Antibody Fv variants against ribosomal protein bS20

The surface this antibody Fv covers is mostly helical and rich in lysine and arginine. It belongs to the small ribosomal subunit protein bS20 from Bacteroidota, and runs from the N-terminus along the first helix to a patch where alanines meet leucine, valine and methionine from a later helical stretch.

Target sequence: MHNKYYAKTTRNAIKALRNTTDKSAAEALLPKVSSMLDKLAKVKIIHANKAANLKSGIAAYVSKLA

Starting design: VH: QVQLVQSGAEVKKPGASVKVSCKASGYTFTRHFINWVRQATGQGLEWMGWMDPEEDDTGYAQKFQGRVTMTRNTSISTAYMELSSLRSEDTAVYYCAREMLTVSIHSDSALDVWGQGTTVTVSS VL: QSVLTQPPSVSAAPGQKVTISCSGSSSNIGDNGVYWYQQLPGTAPKLLIYSNNKRPSGIPDRFSGSKSGTSATLGITGLQTGDEADYYCGTDEGSDGGEQVFGGGTKLTVL

The two are predicted to dock like this:
Amino acid sequence: MHNKYYAKTTRNAIKALRNTTDKSAAEALLPKVSSMLDKLAKVKIIHANKAANLKSGIAAYVSKLA
Amino acid sequence: QVQLVQSGAEVKKPGASVKVSCKASGYTFTRHFINWVRQATGQGLEWMGWMDPEEDDTGYAQKFQGRVTMTRNTSISTAYMELSSLRSEDTAVYYCAREMLTVSIHSDSALDVWGQGTTVTVSS
Amino acid sequence: QSVLTQPPSVSAAPGQKVTISCSGSSSNIGDNGVYWYQQLPGTAPKLLIYSNNKRPSGIPDRFSGSKSGTSATLGITGLQTGDEADYYCGTDEGSDGGEQVFGGGTKLTVL
């Protein structure tokens, strides 16, 4: 398997979170997607800085939901 | 209404290429992966690959690596699959399908919307 | 030859229940979500079940799915003549995801 196959499931999860507009539902999803990003960094599929940037982005998205 | 509309039937000779289009409507095109699946007459489904229209990135089934190219044009919400060096065994109906959005550490690539299919016939 | 094993055909009378099995391995059904498609004659496949047992909107609850170990089952109750179709199971291969594998299909006949 290539590195981009490892990231595909996580990319789909990020897309799913960004398609979630209910704040309560998005808040429930955020720790799951964060954990997926942490795992990719732990197994060195993505750099720790990339994981941190993506996590910051999805946290900001969720925080801006009404 | 979410819809995928594919280009029309193709008749090709061995050694040629075919490019099938798949126009999406009713949703944000870049938010879902597009997959291509084919089905020969009286046969089962055969996965060919996925394409991420947001990142312009792909993953191809090993059987098609080197012969298939999946692309898109986001400005017209259209995905493309090109298959080269055609043989009679490539005669099939080719489907594009939209991948469902899921959040899971286990992979689930269910295809929730399918195009109508494009028949490609390869004969001499 | 399909990666996942399904019976080639099943049949039952209208109003009855039928199950369709799907057998795989730890690296596909064992690790990943199972999805099921219905293909009516001359049409594109239609998603019936995803994530082992979830129904997309518009699919009646007489369609159900389950998974145990490396096997999955589609259940259809209250059979109707309109349920005559080919049914395919599918899942992702490997812990990495992305690659999809299918069963060979099961033809359901409603007698």

All structures and binding outcomes here are computed, with none measured. HC and LC mark the binder's heavy and light chains, numbered sequentially rather than by an antibody scheme. Each trial makes one mutation in the template, meaning the best design so far.

At the outset, acidic residues of HC CDR-H2 face target Lys4, Arg11 and Lys15. HC CDR-H3 reaches from target Lys8 to the nonpolar patch, and LC CDR-L3 lies by the target's N-terminus.

Trial 1. The HC p.Phe33Leu variant, set against the starting design, is predicted to be an equivalent binder. The CDR-H1 phenylalanine rests against target Lys8 and Lys15, whereas the smaller leucine reaches only Lys8. Nearby, HC Trp50 trades target Tyr5 for Arg11, and hydrogen bonding to target Asn12 passes from HC Met100 and Thr102 to HC Glu99. These exchanges may roughly cancel, and the template keeps phenylalanine.

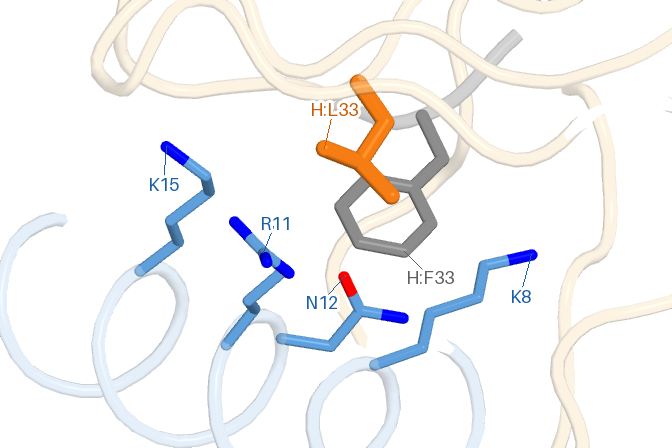
HC p.Phe33Leu, with the old side chain in gray, the new one in orange, and target Lys8, Arg11, Asn12 and Lys15 in blue. In every panel, a dashed line is a polar contact in that particular model; the text counts only contacts that most of the models share.

Trial 2. HC p.Thr58Tyr is expected to leave the Fv binding about as tightly. This CDR-H2 threonine makes a backbone hydrogen bond to target Lys4, which the tyrosine merely grazes. The ring finds no new partner and the bond seems to matter little, so the template is unchanged.

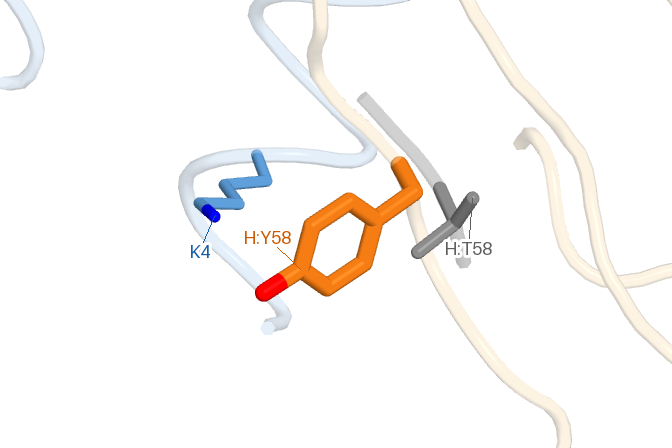
HC p.Thr58Tyr beside target Lys4.

Trial 3. According to the prediction, HC p.Val103Tyr makes the binder worse at holding the target. The CDR-H3 valine nestles among target Ala13, Leu29, Lys32 and Val33, bridging the two helical stretches. With tyrosine, the complex cannot be placed reliably, so there are no new contacts to read. The likely trouble is a ring too large for a recess that suits a compact side chain. Valine stays.

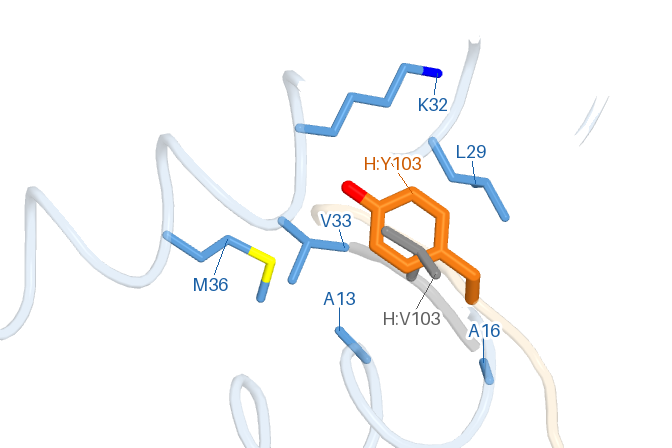
HC p.Val103Tyr with target Ala13, Ala16, Leu29, Lys32, Val33 and Met36.

Trial 4. Set against the template, the HC p.Arg31Gly variant is a stronger predicted binder. The CDR-H1 arginine lies against target Arg18, while glycine only brushes target Lys15. HC Glu55 now meets target Arg11, although HC Asp57 gives up its salt bridge to target Lys4. Taking a positive charge away from a basic surface plausibly relieves repulsion, and losing the bulk may help the loop settle. This variant becomes the template.

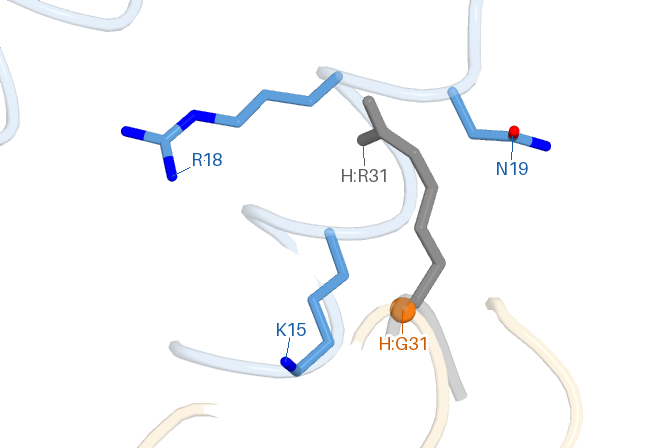
HC p.Arg31Gly near target Lys15, Arg18 and Asn19.

Trial 5. In the model, LC p.Glu99Thr leaves the Fv binding much as before. The CDR-L3 glutamate has only glancing contact with target Tyr5, and threonine has no lasting partner. HC Thr102 also loses a hydrogen bond to target Asn12, without evident cost. With no salt bridge to the target, the glutamate presumably has little to lose. The mutation is not kept.

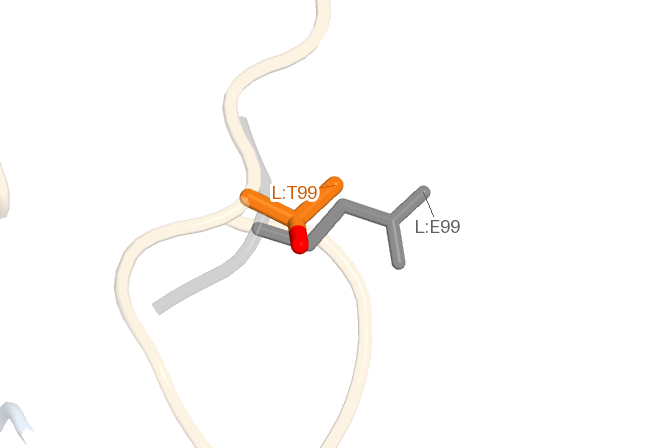
HC-partnered light chain mutation LC p.Glu99Thr, with no target residue close enough to draw.

Trial 6. HC p.Gly31Glu is predicted to loosen the binder's hold. Where glycine skims target Lys15, glutamate forms a hydrogen bond to target Asn19, but HC Phe33 comes away from target Asn12. An acid might seem the natural choice near target Arg18, yet both arginine and glutamate rank below glycine. That suggests small size or backbone freedom matters here beyond charge alone, and glycine remains.

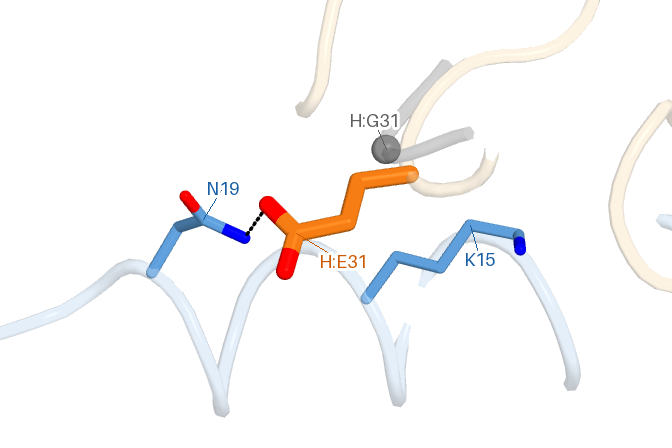
HC p.Gly31Glu with target Lys15 and Asn19.

Trial 7. The HC p.Ser104Tyr variant is computed to be on a par with the template. This CDR-H3 serine sits just within reach of target Met36, and tyrosine makes no consistent contact at all. The ring probably points into solvent, where extra bulk neither helps nor hinders. The template retains serine.

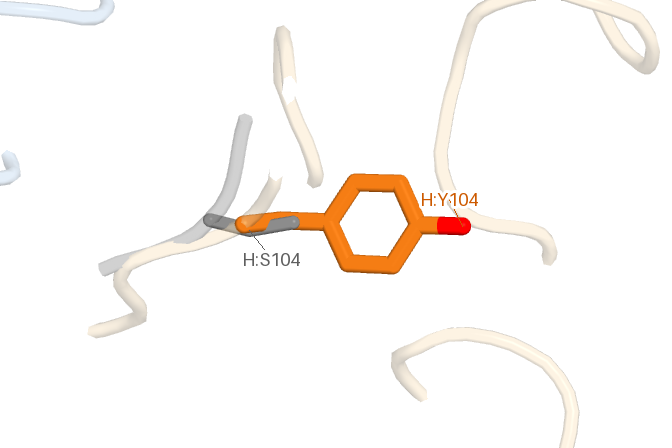
HC p.Ser104Tyr, with no target residue near enough to show.

Trial 8. HC p.Leu101Phe is expected to leave the Fv binding far less tightly. The CDR-H3 leucine lies along the first helix against target Lys15, Ala16 and Asn19, and the phenylalanine variant yields no dependable binding geometry. A small alanine between longer residues leaves a hollow on a helix, which leucine may fill more comfortably than a rigid, flat ring. Leucine is retained.

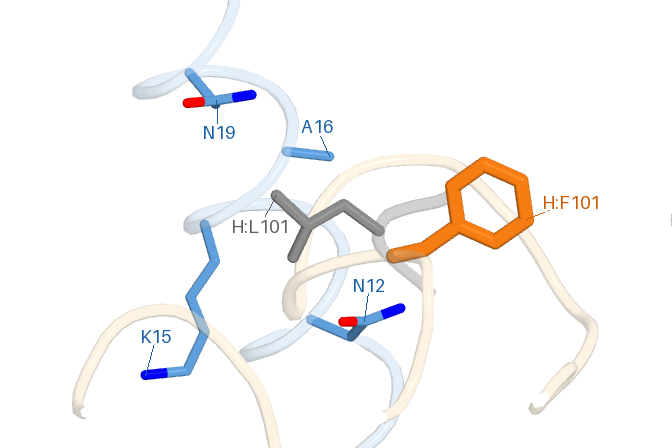
HC p.Leu101Phe laid onto the earlier design's pose, with target Asn12, Lys15, Ala16 and Asn19.

Trial 9. According to the prediction, HC p.Val103Arg weakens the binder's grip. Of valine's partners, target Ala13, Leu29, Lys32 and Val33, arginine keeps only Leu29. HC Ile105 picks up target Lys32, while HC Thr102 loses a hydrogen bond to target Asn12. A long cation appears poorly suited to a greasy recess with a lysine on its rim, and the mutation is dropped.

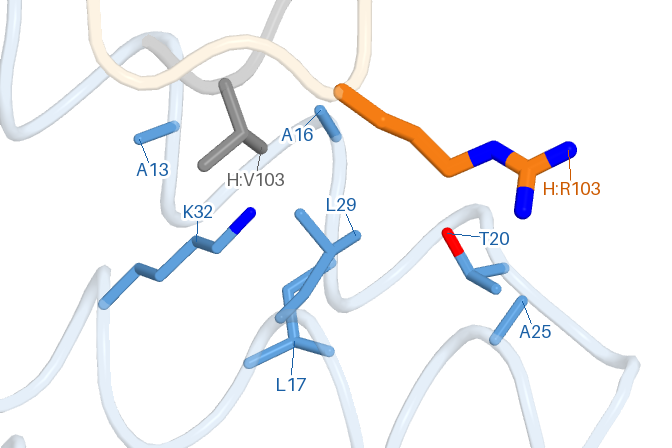
HC p.Val103Arg among target residues including Ala13, Ala16, Leu29 and Lys32.

Trial 10. Compared with the template, the HC p.Ser107Gly variant is modelled as a stronger binder. This CDR-H3 serine, hydrogen bonded to target Thr9 in the starting design, hardly reaches it in the current template. Glycine has no stable contact of its own, but HC Ile105 now settles against target Met36. The benefit is probably indirect, with a more permissive backbone letting the loop bring nonpolar side chains together. The mutation joins HC Gly31 in the template.

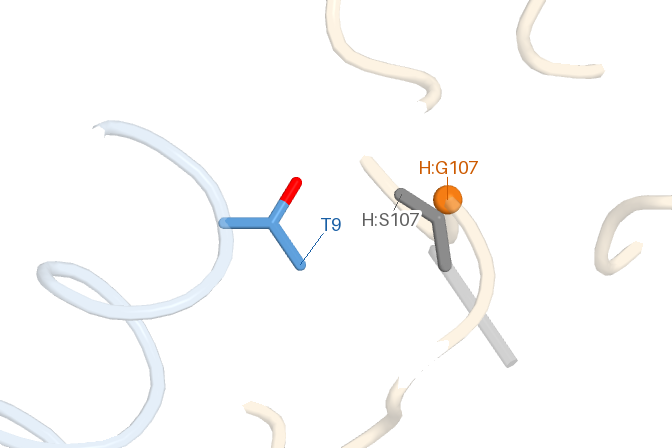
HC p.Ser107Gly beside target Thr9.

Trial 11. In the model, HC p.Leu101Asp leaves the Fv binding much more weakly. Leucine covers target Lys15, Ala16 and Asn19, whereas the aspartate variant has no well-defined placement on the target. Although the lysine offers a positive charge, this position seems to need nonpolar surface, and a short carboxylate is costly to strip of water. The template stands.

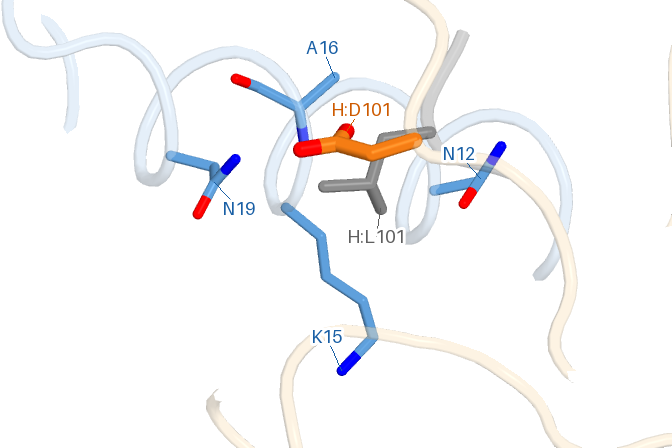
HC p.Leu101Asp superposed on the earlier design's pose, with target Asn12, Lys15, Ala16 and Asn19.

Trial 12. HC p.Leu101Phe, now on the template carrying HC Gly107, is predicted to make the binder far worse at holding the target. This time the ring can be placed, and it meets the same target Lys15, Ala16 and Asn19 as leucine. The losses lie elsewhere: HC Phe33 leaves target Asn12, HC Val103 leaves target Val33, and LC Asp96 loses a backbone hydrogen bond to target Thr9. Accommodating the ring may lever the surrounding loops out of position, so leucine again stays.

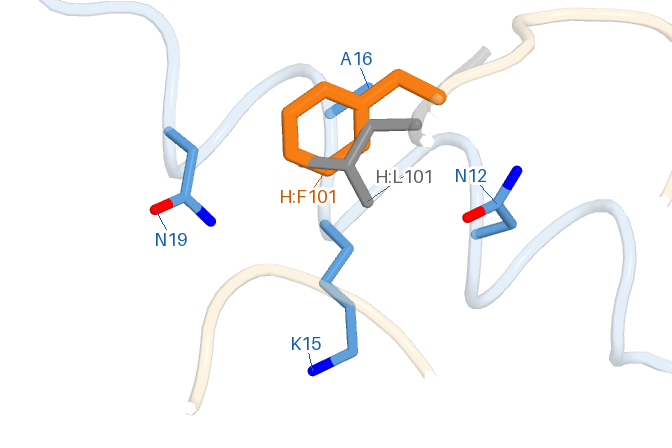
HC p.Leu101Phe with target Asn12, Lys15, Ala16 and Asn19.

Trial 13. The HC p.Val103Thr variant is a weaker predicted binder than the template. Threonine keeps target Ala13, Leu29 and Lys32 and adds a backbone hydrogen bond to that lysine, but no longer reaches target Val33. A hydrogen bond from HC Thr102 to target Asn12 also goes. Threonine has nearly valine's shape, with a hydroxyl replacing a methyl, so the result suggests that nonpolar character matters here as well as size. Valine is kept.

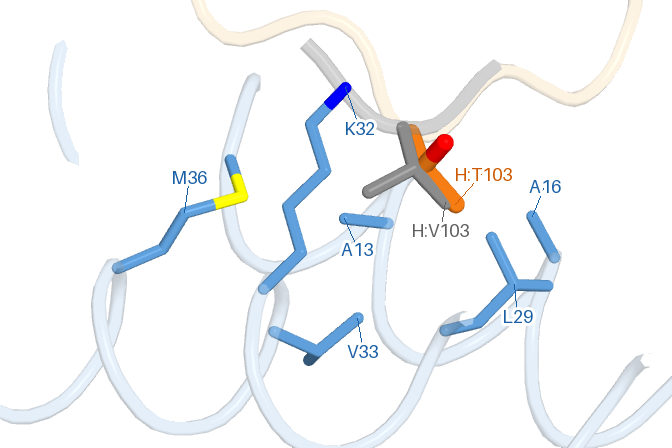
HC p.Val103Thr with target Ala13, Ala16, Leu29, Lys32, Val33 and Met36.

Trial 14. LC p.Gly94Pro is expected to leave the Fv binding more tightly. The CDR-L3 glycine has no regular partner, while proline presses against target His2 and Tyr5 and makes a backbone hydrogen bond to His2. LC Asp92 also gains packing and a hydrogen bond with target Tyr5. In exchange, LC Asp96 releases target Tyr6 and Thr9, and LC Glu99 releases target Tyr5. Proline offers a nonpolar face to the aromatic rings and may also stiffen the loop in a useful shape. It is carried into the template.

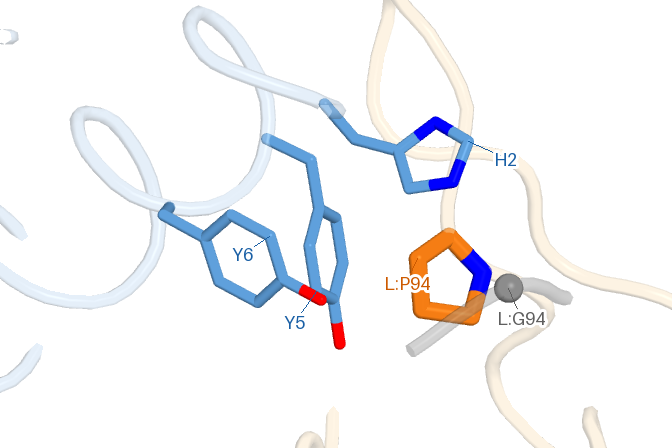
HC-partnered CDR-L3 at LC p.Gly94Pro, with target His2, Tyr5 and Tyr6.

Trial 15. According to the prediction, HC p.Thr30Tyr makes the binder no better or worse at holding the target. Both residues make the same backbone hydrogen bond from CDR-H1 to target Lys15. A main-chain contact can survive a change of side chain, which likely explains the indifference. Threonine remains.

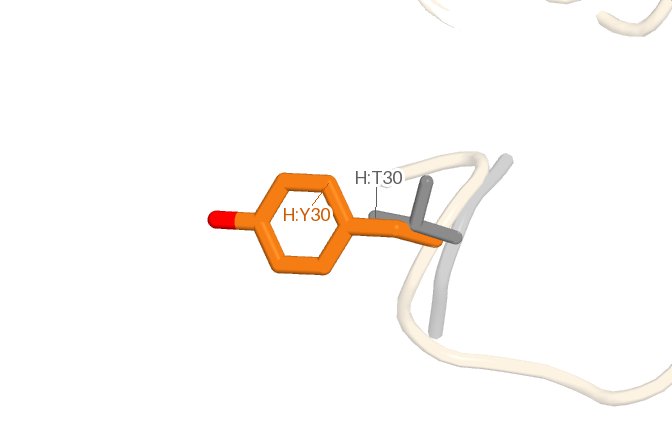
HC p.Thr30Tyr, with no target residue close enough to appear.

Trial 16. Set against the template, the HC p.Glu54Asp variant is computed to be an equivalent binder. The CDR-H2 glutamate forms a salt bridge with target Lys15, which the shorter aspartate scarcely reaches. HC Phe33 also loses target Asn12, and HC Ile105 loses target Met36. The contacts do not explain why this costs so little, though HC Asp52 may suffice as a partner for the lysine. Glutamate stays.

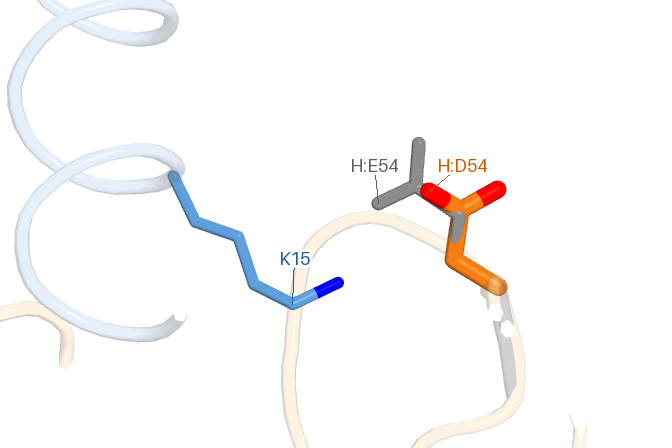
HC p.Glu54Asp beside target Lys15.

Trial 17. In the model, HC p.Gly59Asp leaves the Fv binding about as tightly. The CDR-H2 glycine is only marginally in contact with target Lys4, whereas aspartate lies against it and forms a salt bridge. LC Ser95 also gains a backbone hydrogen bond to target His2. An exposed ion pair often does little more than repay the cost of displacing water, which may be the case here. The mutation is not adopted.

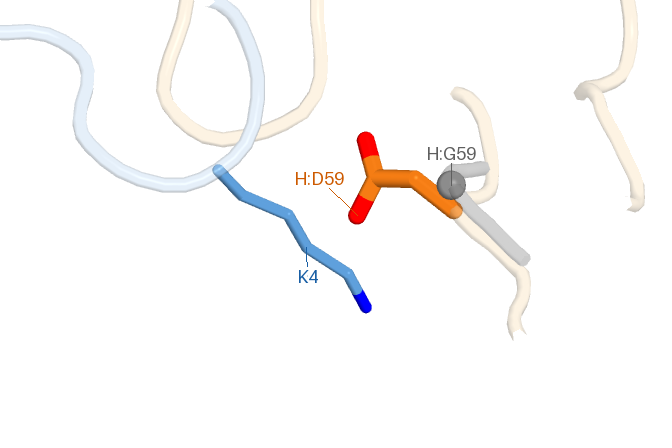
HC p.Gly59Asp beside target Lys4.

Trial 18. HC p.Glu99Asn is predicted to make no real difference to the binder's hold. The salt bridge from this CDR-H3 position to target Lys8 becomes a hydrogen bond. HC Thr102 loses a hydrogen bond to target Asn12, and LC Pro94 its backbone bond to target His2. A neutral polar partner apparently serves the lysine adequately, and the template keeps glutamate.

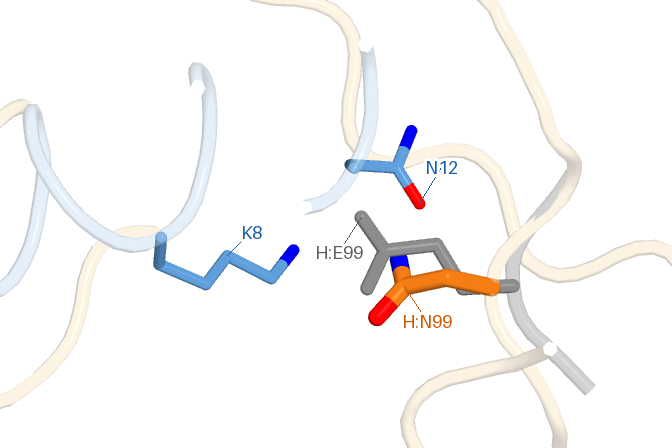
HC p.Glu99Asn with target Lys8 and Asn12.

The best design overall is the template from trial 14, which combines HC p.Arg31Gly, HC p.Ser107Gly and LC p.Gly94Pro. It is predicted to bind far better than the starting design, and its interface is modelled with confidence.

Final design: VH: QVQLVQSGAEVKKPGASVKVSCKASGYTFTGHFINWVRQATGQGLEWMGWMDPEEDDTGYAQKFQGRVTMTRNTSISTAYMELSSLRSEDTAVYYCAREMLTVSIHGDSALDVWGQGTTVTVSS VL: QSVLTQPPSVSAAPGQKVTISCSGSSSNIGDNGVYWYQQLPGTAPKLLIYSNNKRPSGIPDRFSGSKSGTSATLGITGLQTGDEADYYCGTDEPSDGGEQVFGGGTKLTVL

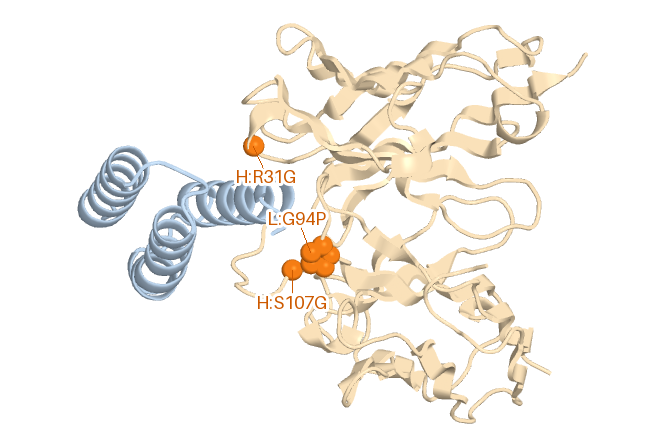
The whole final complex, with the target in pale blue, the binder in pale orange, and the side chains that differ from the start as orange spheres.

Against this target, the predictions chiefly favor closely fitting aliphatic side chains in CDR-H3: HC Leu101 over target Lys15, Ala16 and Asn19, and HC Val103 among target Ala13, Leu29, Lys32 and Val33. They also favor glycine at HC 31, next to the basic helix, and at HC 107, where it may help HC Ile105 reach target Met36. At the target's N-terminus they favor LC Pro94 against His2 and Tyr5, supported by LC Asp92.

Around these positions, HC Phe33 and Trp50 cover the first helix, HC Met100 and Thr102 hydrogen bond to target Asn12, and HC Asp52, Glu54, Asp57 and Glu99 answer the target's lysines and Arg11. Where tested, this surrounding region is forgiving, and adding or removing a single salt bridge leaves predicted binding about the same. What the predictions argue against is a long charged residue at HC 31, an aromatic or charged residue at HC 101 or 103, and even a small polar substitute for HC Val103.